Q: The target is a CENP-V/GFA domain-containing protein from Micrococcales, possibly a single domain of it: MPTFIHTKPRARKAHTCCCCGRTIHPGEAYTRGVGLDRGAGAWTYRRCAHCAVAVGYVSGLTTAEEFEDRDLIETWEPDGIAENQVRRNVLQAQWRTPTGVLVPVPVLLHEDPAQPWRPTGIHIPLELL

The starting minibinder is: MSERDRRRADRAFEGVKRLLIELDGTPDSADAARRARFDAGVAETNRLIAEMRRLASQAPPSEDRDWVLFVANHFAKEVAEIEAEFYANN

A model of the two together, with the target as the first chain:
Amino acid sequence: MPTFIHTKPRARKAHTCCCCGRTIHPGEAYTRGVGLDRGAGAWTYRRCAHCAVAVGYVSGLTTAEEFEDRDLIETWEPDGIAENQVRRNVLQAQWRTPTGVLVPVPVLLHEDPAQPWRPTGIHIPLELL
Amino acid sequence: MSERDRRRADRAFEGVKRLLIELDGTPDSADAARRARFDAGVAETNRLIAEMRRLASQAPPSEDRDWVLFVANHFAKEVAEIEAEFYANN
């Protein structure tokens, strides 16, 4: 099993999100990970905050253990408008409006009182723009 | 690697993991005390990496020895990047 070391730093220089491909600008909070596996070696990956939430949500919907972030999102079958907006942003819009404004980080919904730890949805809170 | 040396390498590995998280989270706009704490953290991390390398270098060839050395070298690159980024912003 791979070992992972995850941090959530603020970017000190520009980075590229490994999922959506957008620039992570200096000052942005993002997810940085280091994977260590005897079979695969070592690797470092960086997700923008938006894709970290999206990948976390979608990976919880599958039992597949070895997905690259973008492949995970490409194979996901979103349900409804909100999830389709998330998928489109990862694959095409890179979390920007048509005028170039970065949208807010998506939020998870927890609407099942029987399983309050388990998200039931994800959406982009555009009202916060 | 001997069982004793594997345990020592594992302790150093876990120490490096903890320190990398702390170092990566250090605020950019640091006063002199925060810079000193960061520098001390880098020094301790490098000491633990050197311990991993020393244990590997003393061991006869093995998959465990090779893995310890590989991880130590990767951690050295990670620490160097964190340090370079920290001082690029101060």

A: Every structure and every effect on binding here comes from a computer prediction, and none is measured.

Q: What does F13M/E85Y do?

A: Predicted binding is much weaker, with no reliable pose. In the parent, F13 in helix 1 rests on target L36, and E85 in helix 3 lies against target R12. The mutations remove an aromatic ring and a negative charge beside an arginine, and either could matter.

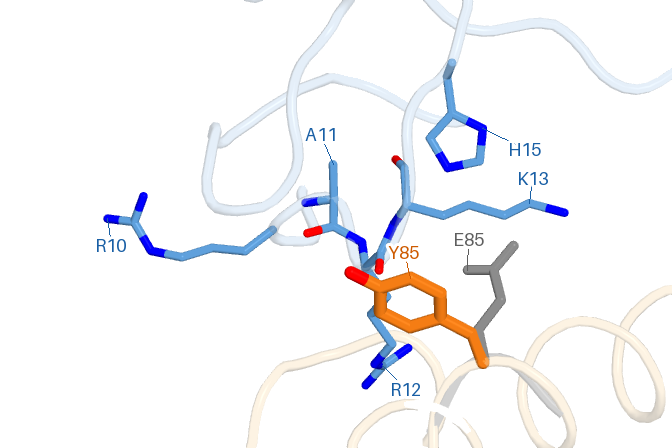
E85Y overlaid on the parent's pose near target R12, K13 and H15, with the old side chain gray, the new one orange and target residues blue. In every panel, a dashed line is a polar contact in that particular model; a bond that most other predictions lack is treated as absent in the text.

Q: And D28N/E78D/E85Q?

A: Predicted affinity is far lower, and the placement becomes uncertain. The parent's loop residue D28 forms a salt bridge with target R12, while E78 in helix 3 reaches target R32, V34 and T44. Neutralizing D28 and E85 while shortening E78 probably leaves this arginine-rich surface poorly matched.

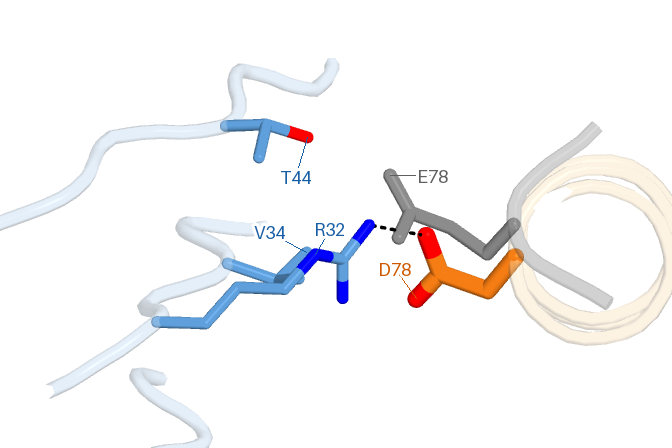
E78D with target R32, V34 and T44.

Q: What about W67R/H74W/F75R?

A: Predicted binding weakens sharply, and no convincing complex emerges. All three sit in helix 3, where W67 covers target L36, D37, R38 and G41, H74 meets target A42, and F75 lies on target I5 and L36. Arginines plausibly suit this largely nonpolar patch badly, though the bulky W74 may contribute.

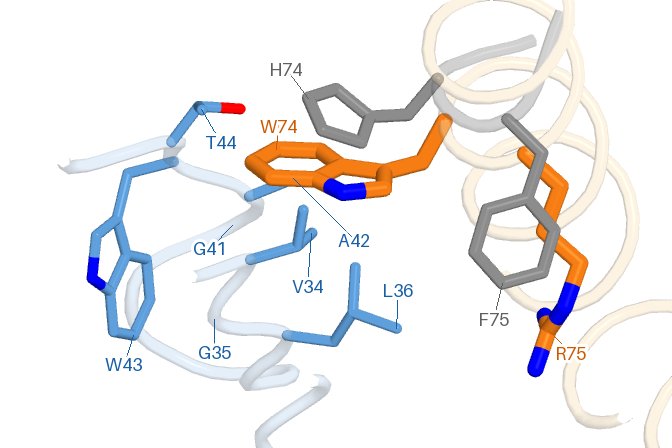
H74W/F75R overlaid on the parent's pose near target V34, L36, A42 and T44.

Q: How does E78D/E81T fare?

A: Predicted affinity is lower. D78 keeps the salt bridge to target R32 but lets go of V34 and T44. A turn further along the helix, T81 only grazes target R46, where E81 pairs with R32 and R46. Binder I21 also loses target I5. The shorter side chains seem to give up too much together.

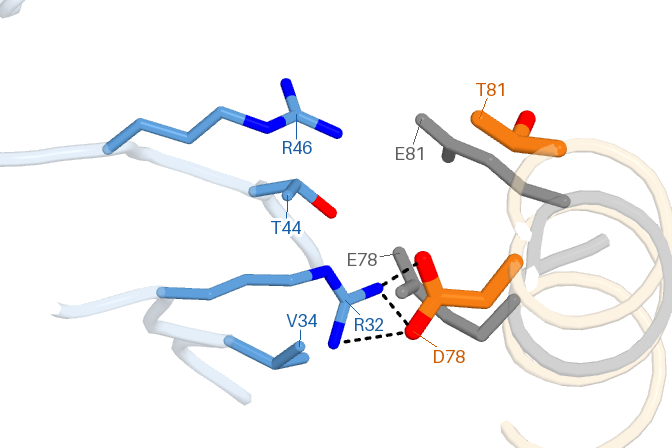
E78D/E81T with target R32, V34, T44 and R46.

Q: What happens with E81Q/E85R?

A: Binding is predicted to be much weaker, without a dependable pose. The charge that pairs with target R32 and R46 disappears, and a positive one arrives beside target R12. Repulsion is a likely cause, though this step cannot separate the mutations.

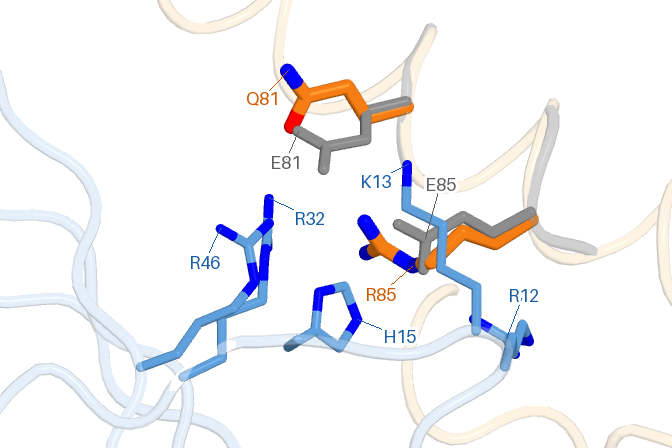
E81Q/E85R overlaid on the parent's pose near target R12, K13, R32 and R46.

Q: And K17N/E78K?

A: Predicted affinity falls steeply, and the binder finds no clear position. In the parent, K17 in helix 1 leans on target I5, which the shorter asparagine may not reach. Lysine at 78 would also turn attraction to target R32 into repulsion.

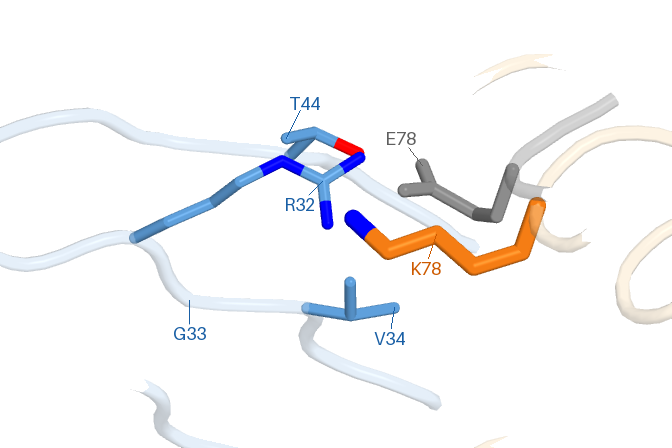
E78K overlaid on the parent's pose near target R32, V34 and T44.

Q: What does L23I do?

A: Predicted binding is stronger, and this becomes the parent. L23, late in helix 1, only brushes target R12, and I23 has no lasting contact with the target. Binder I21 even loses target I5, so the contacts do not explain the gain.

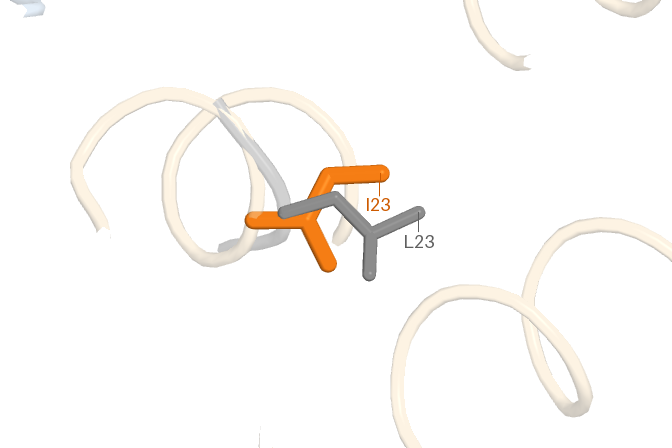
L23I, with no target residue near enough to be drawn.

Q: What about E85K?

A: Predicted affinity is far lower, with no trustworthy pose. This mutation alone reverses the charge lying against target R12, close to target K13 and R46. That suggests the basic patch rejects a positive side chain, which also fits the earlier result with E85R.

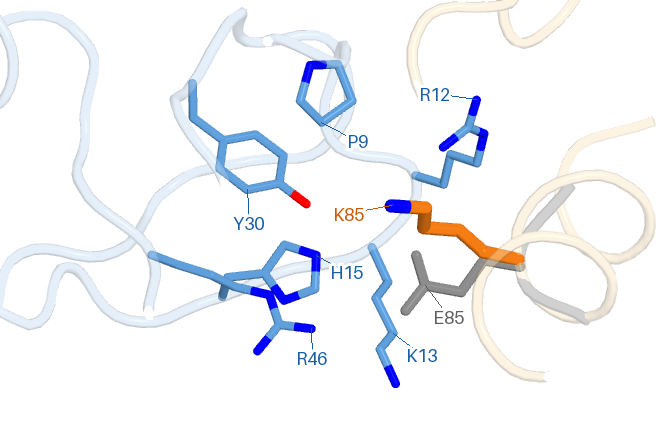
E85K overlaid on the parent's pose near target R12, K13 and R46.

Q: How does E81Q/F86L compare?

A: Predicted binding is about the same, so the parent stays. Q81 trades its salt bridges to target R32 and R46 for glancing contact, while L86, late in helix 3, skims target R12 as F86 does. The charge at 81 looks dispensable here, which points toward E85R as the main problem in E81Q/E85R.

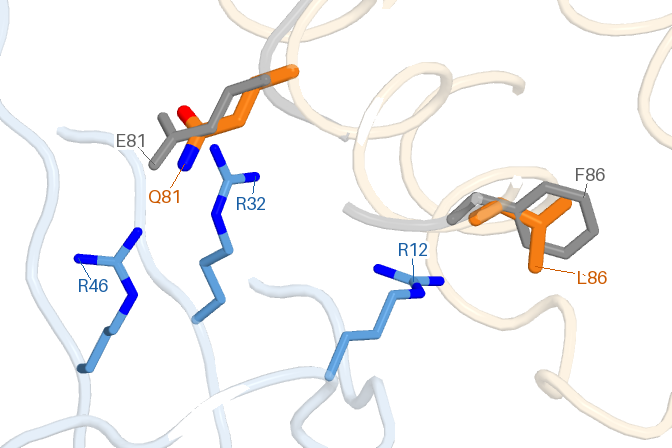
E81Q/F86L with target R12, R32 and R46.

Q: And E63Y/F86D?

A: Predicted affinity drops. Both helix 3 positions stay marginal, 63 near target R38 and 86 near target R12. Elsewhere, binder R34 comes close to target R12, and those like charges may contribute. Adding an acid near this arginine is evidently no guarantee of a gain.

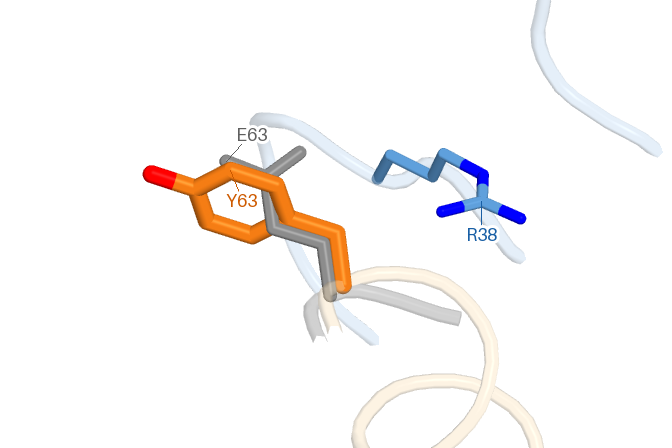
E63Y with target R38.

Q: What comes of D24Y/W67Q/H74T?

A: Predicted binding is much weaker, and the pose shifts. D24, in helix 1, normally hydrogen-bonds to target T7 and forms a salt bridge with R32. Y24 instead spreads over target I5, T7, R32 and V34, hydrogen-bonding to R32. Q67 touches target G39 in place of the tryptophan's broad patch, and T74 hydrogen-bonds to the backbone of target A42.

Binder F13 slides from target L36 to D37 and R38, and binder D10 pairs with R38. Binder K17 and D28 lose target I5 and R12, respectively. The new contacts apparently cannot replace the original fit.

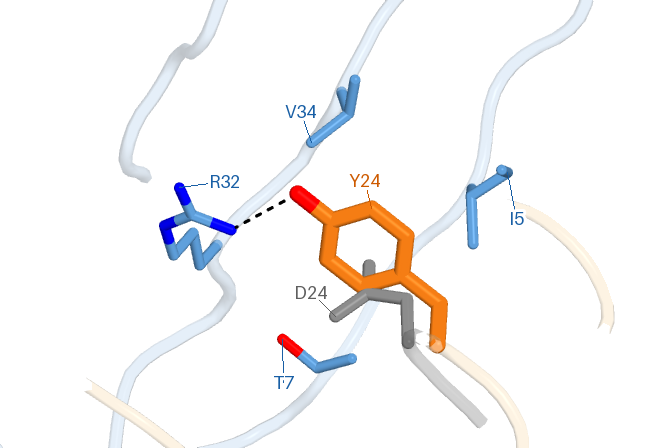
D24Y with target I5, T7, R32 and V34, the parent overlaid on the new pose.

Q: What about G25E/F86W?

A: Predicted affinity is higher, and both mutations carry forward. G25, at the end of helix 1, has no steady contact, whereas E25 lies against target T7 and K8 and hydrogen-bonds to the K8 backbone. W86 still only skims target R12. The added reach of E25 is the likelier explanation, though it is not tested alone.

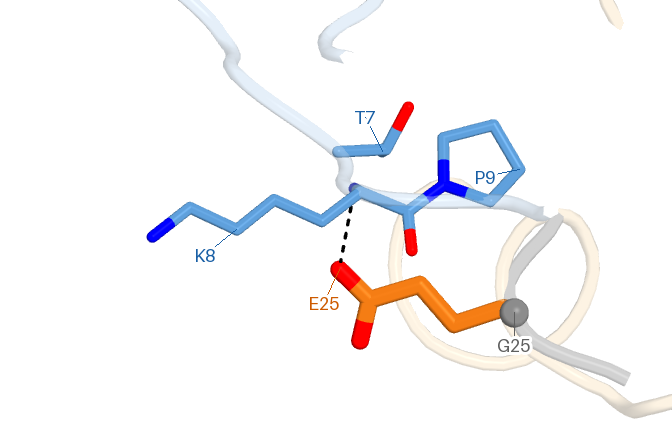
G25E with target T7, K8 and P9.

Q: And D28N/E85V/N89Q?

A: Predicted binding is far weaker. All three positions still touch target R12, but N28 offers a hydrogen bond in place of a salt bridge, and V85 carries no charge. Q89, at the end of helix 3, keeps the asparagine's contacts. Binder E78 loses target V34, and binder E81 loses its salt bridges. Touching R12 seems insufficient without negative charge around it.

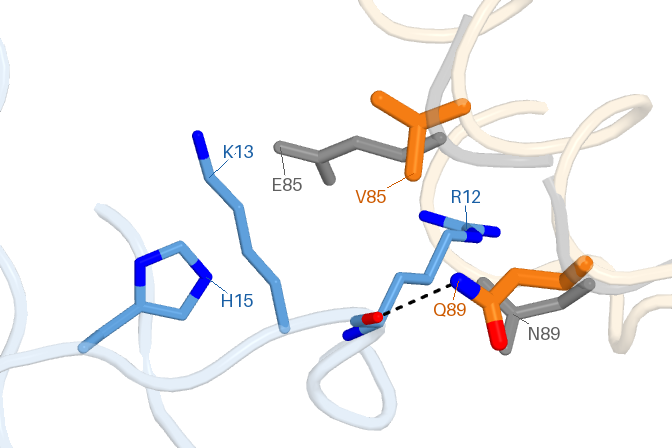
E85V/N89Q with target R12, K13 and H15.

Q: What does T26I/F70T/N89Y do?

A: Predicted affinity rises, making this the parent. In the loop, I26 keeps its backbone hydrogen bond to target R12. Y89 lies against R12 but loses the hydrogen bond to its backbone. In helix 3, T70 gives up most of the phenylalanine's contact with target G41 and A42.

Nearby, binder H74 gains contact with target W43 and a hydrogen bond to T44, and binder D24 now presses against target R32. Binder D28 loses its packing on R12, and E81 its salt bridge to R32. A smaller residue at 70 may let the helix settle closer, but no mutation can be credited alone.

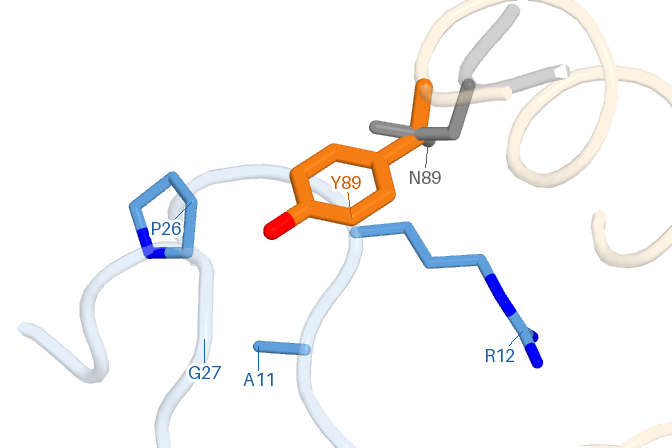
N89Y with target A11, R12, P26 and G27.

Q: How about F75A/E78A/N90Q?

A: Predicted binding is much weaker, and the pose is unresolved. The alanines remove the ring lying on target I5 and L36 and the side chain reaching target R32, V34 and T44. That probably hollows out the interface, whereas terminal N90 has only passing contact with target R12.

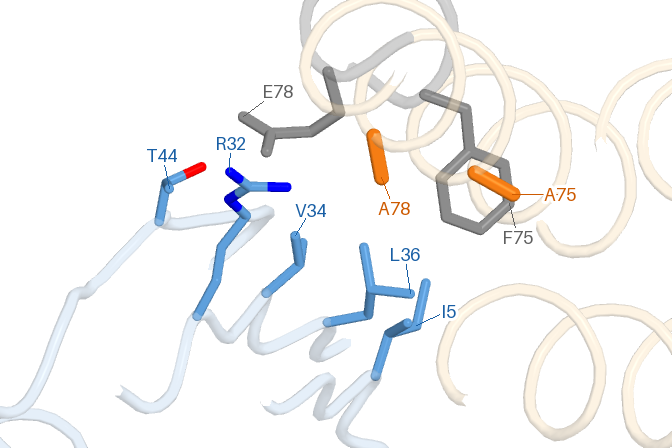
F75A/E78A with target I5, R32, V34, L36 and T44.

Q: And E78N?

A: Predicted affinity is essentially unchanged, and the parent is kept. N78 retains the hydrogen bond to target T44 but loses the salt bridge to R32 and the packing on V34 and T44. In this background, a neutral polar residue appears sufficient. The other variants at 78 all lack that hydrogen bond or a reliable pose, but they also carry additional mutations.

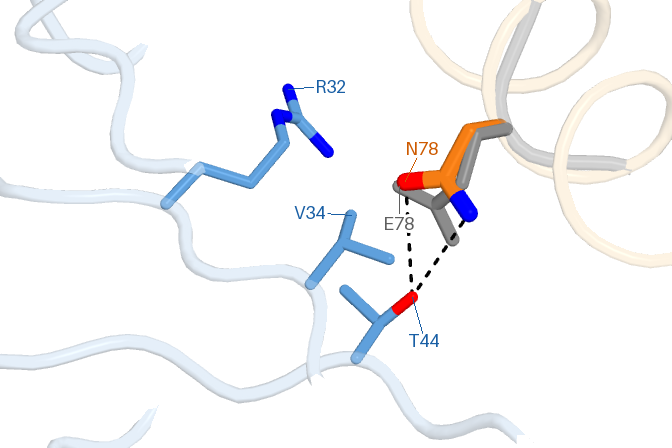
E78N with target R32, V34 and T44.

Q: Which design comes out best?

A: The one carrying L23I/G25E/T26I/F70T/F86W/N89Y. Its modelled interface is confident, and its predicted binding is far stronger than the starting design's: MSERDRRRADRAFEGVKRLLIEIDEIPDSADAARRARFDAGVAETNRLIAEMRRLASQAPPSEDRDWVLTVANHFAKEVAEIEAEWYAYN

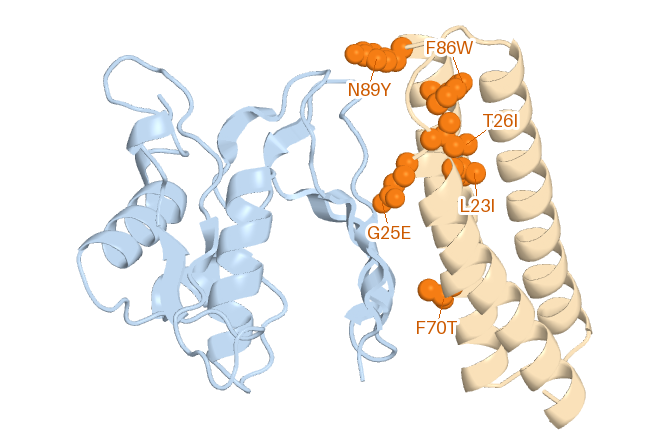
The final complex, with the target pale blue, the binder pale orange and side chains that differ from the start as orange spheres.

Q: What does this target want from a binder?

A: The predictions favor nonpolar cover for the target's strands around I5 and L36, supplied by binder F13, I21, W67, V71, F75 and the long chain of K17. Aromatics at 67 and 75 look worth keeping, though they are only changed in combination.

They also favor acids facing the target's arginines: binder D24, D28 and E85 around R12 and R32, and D64 at R38. Polar side chains at 74 and 78 reach target T44, while 78 and 81 can each tolerate a neutral amide. At the edges, the favored design has glutamate at 25 reaching target K8, a small residue at 70, and aromatics at 86 and 89 against target R12.

The clearest thing to avoid is positive charge at 85, and probably at 78. The predictions also disfavor removing several acids together, or putting charged or tiny side chains over the nonpolar patch.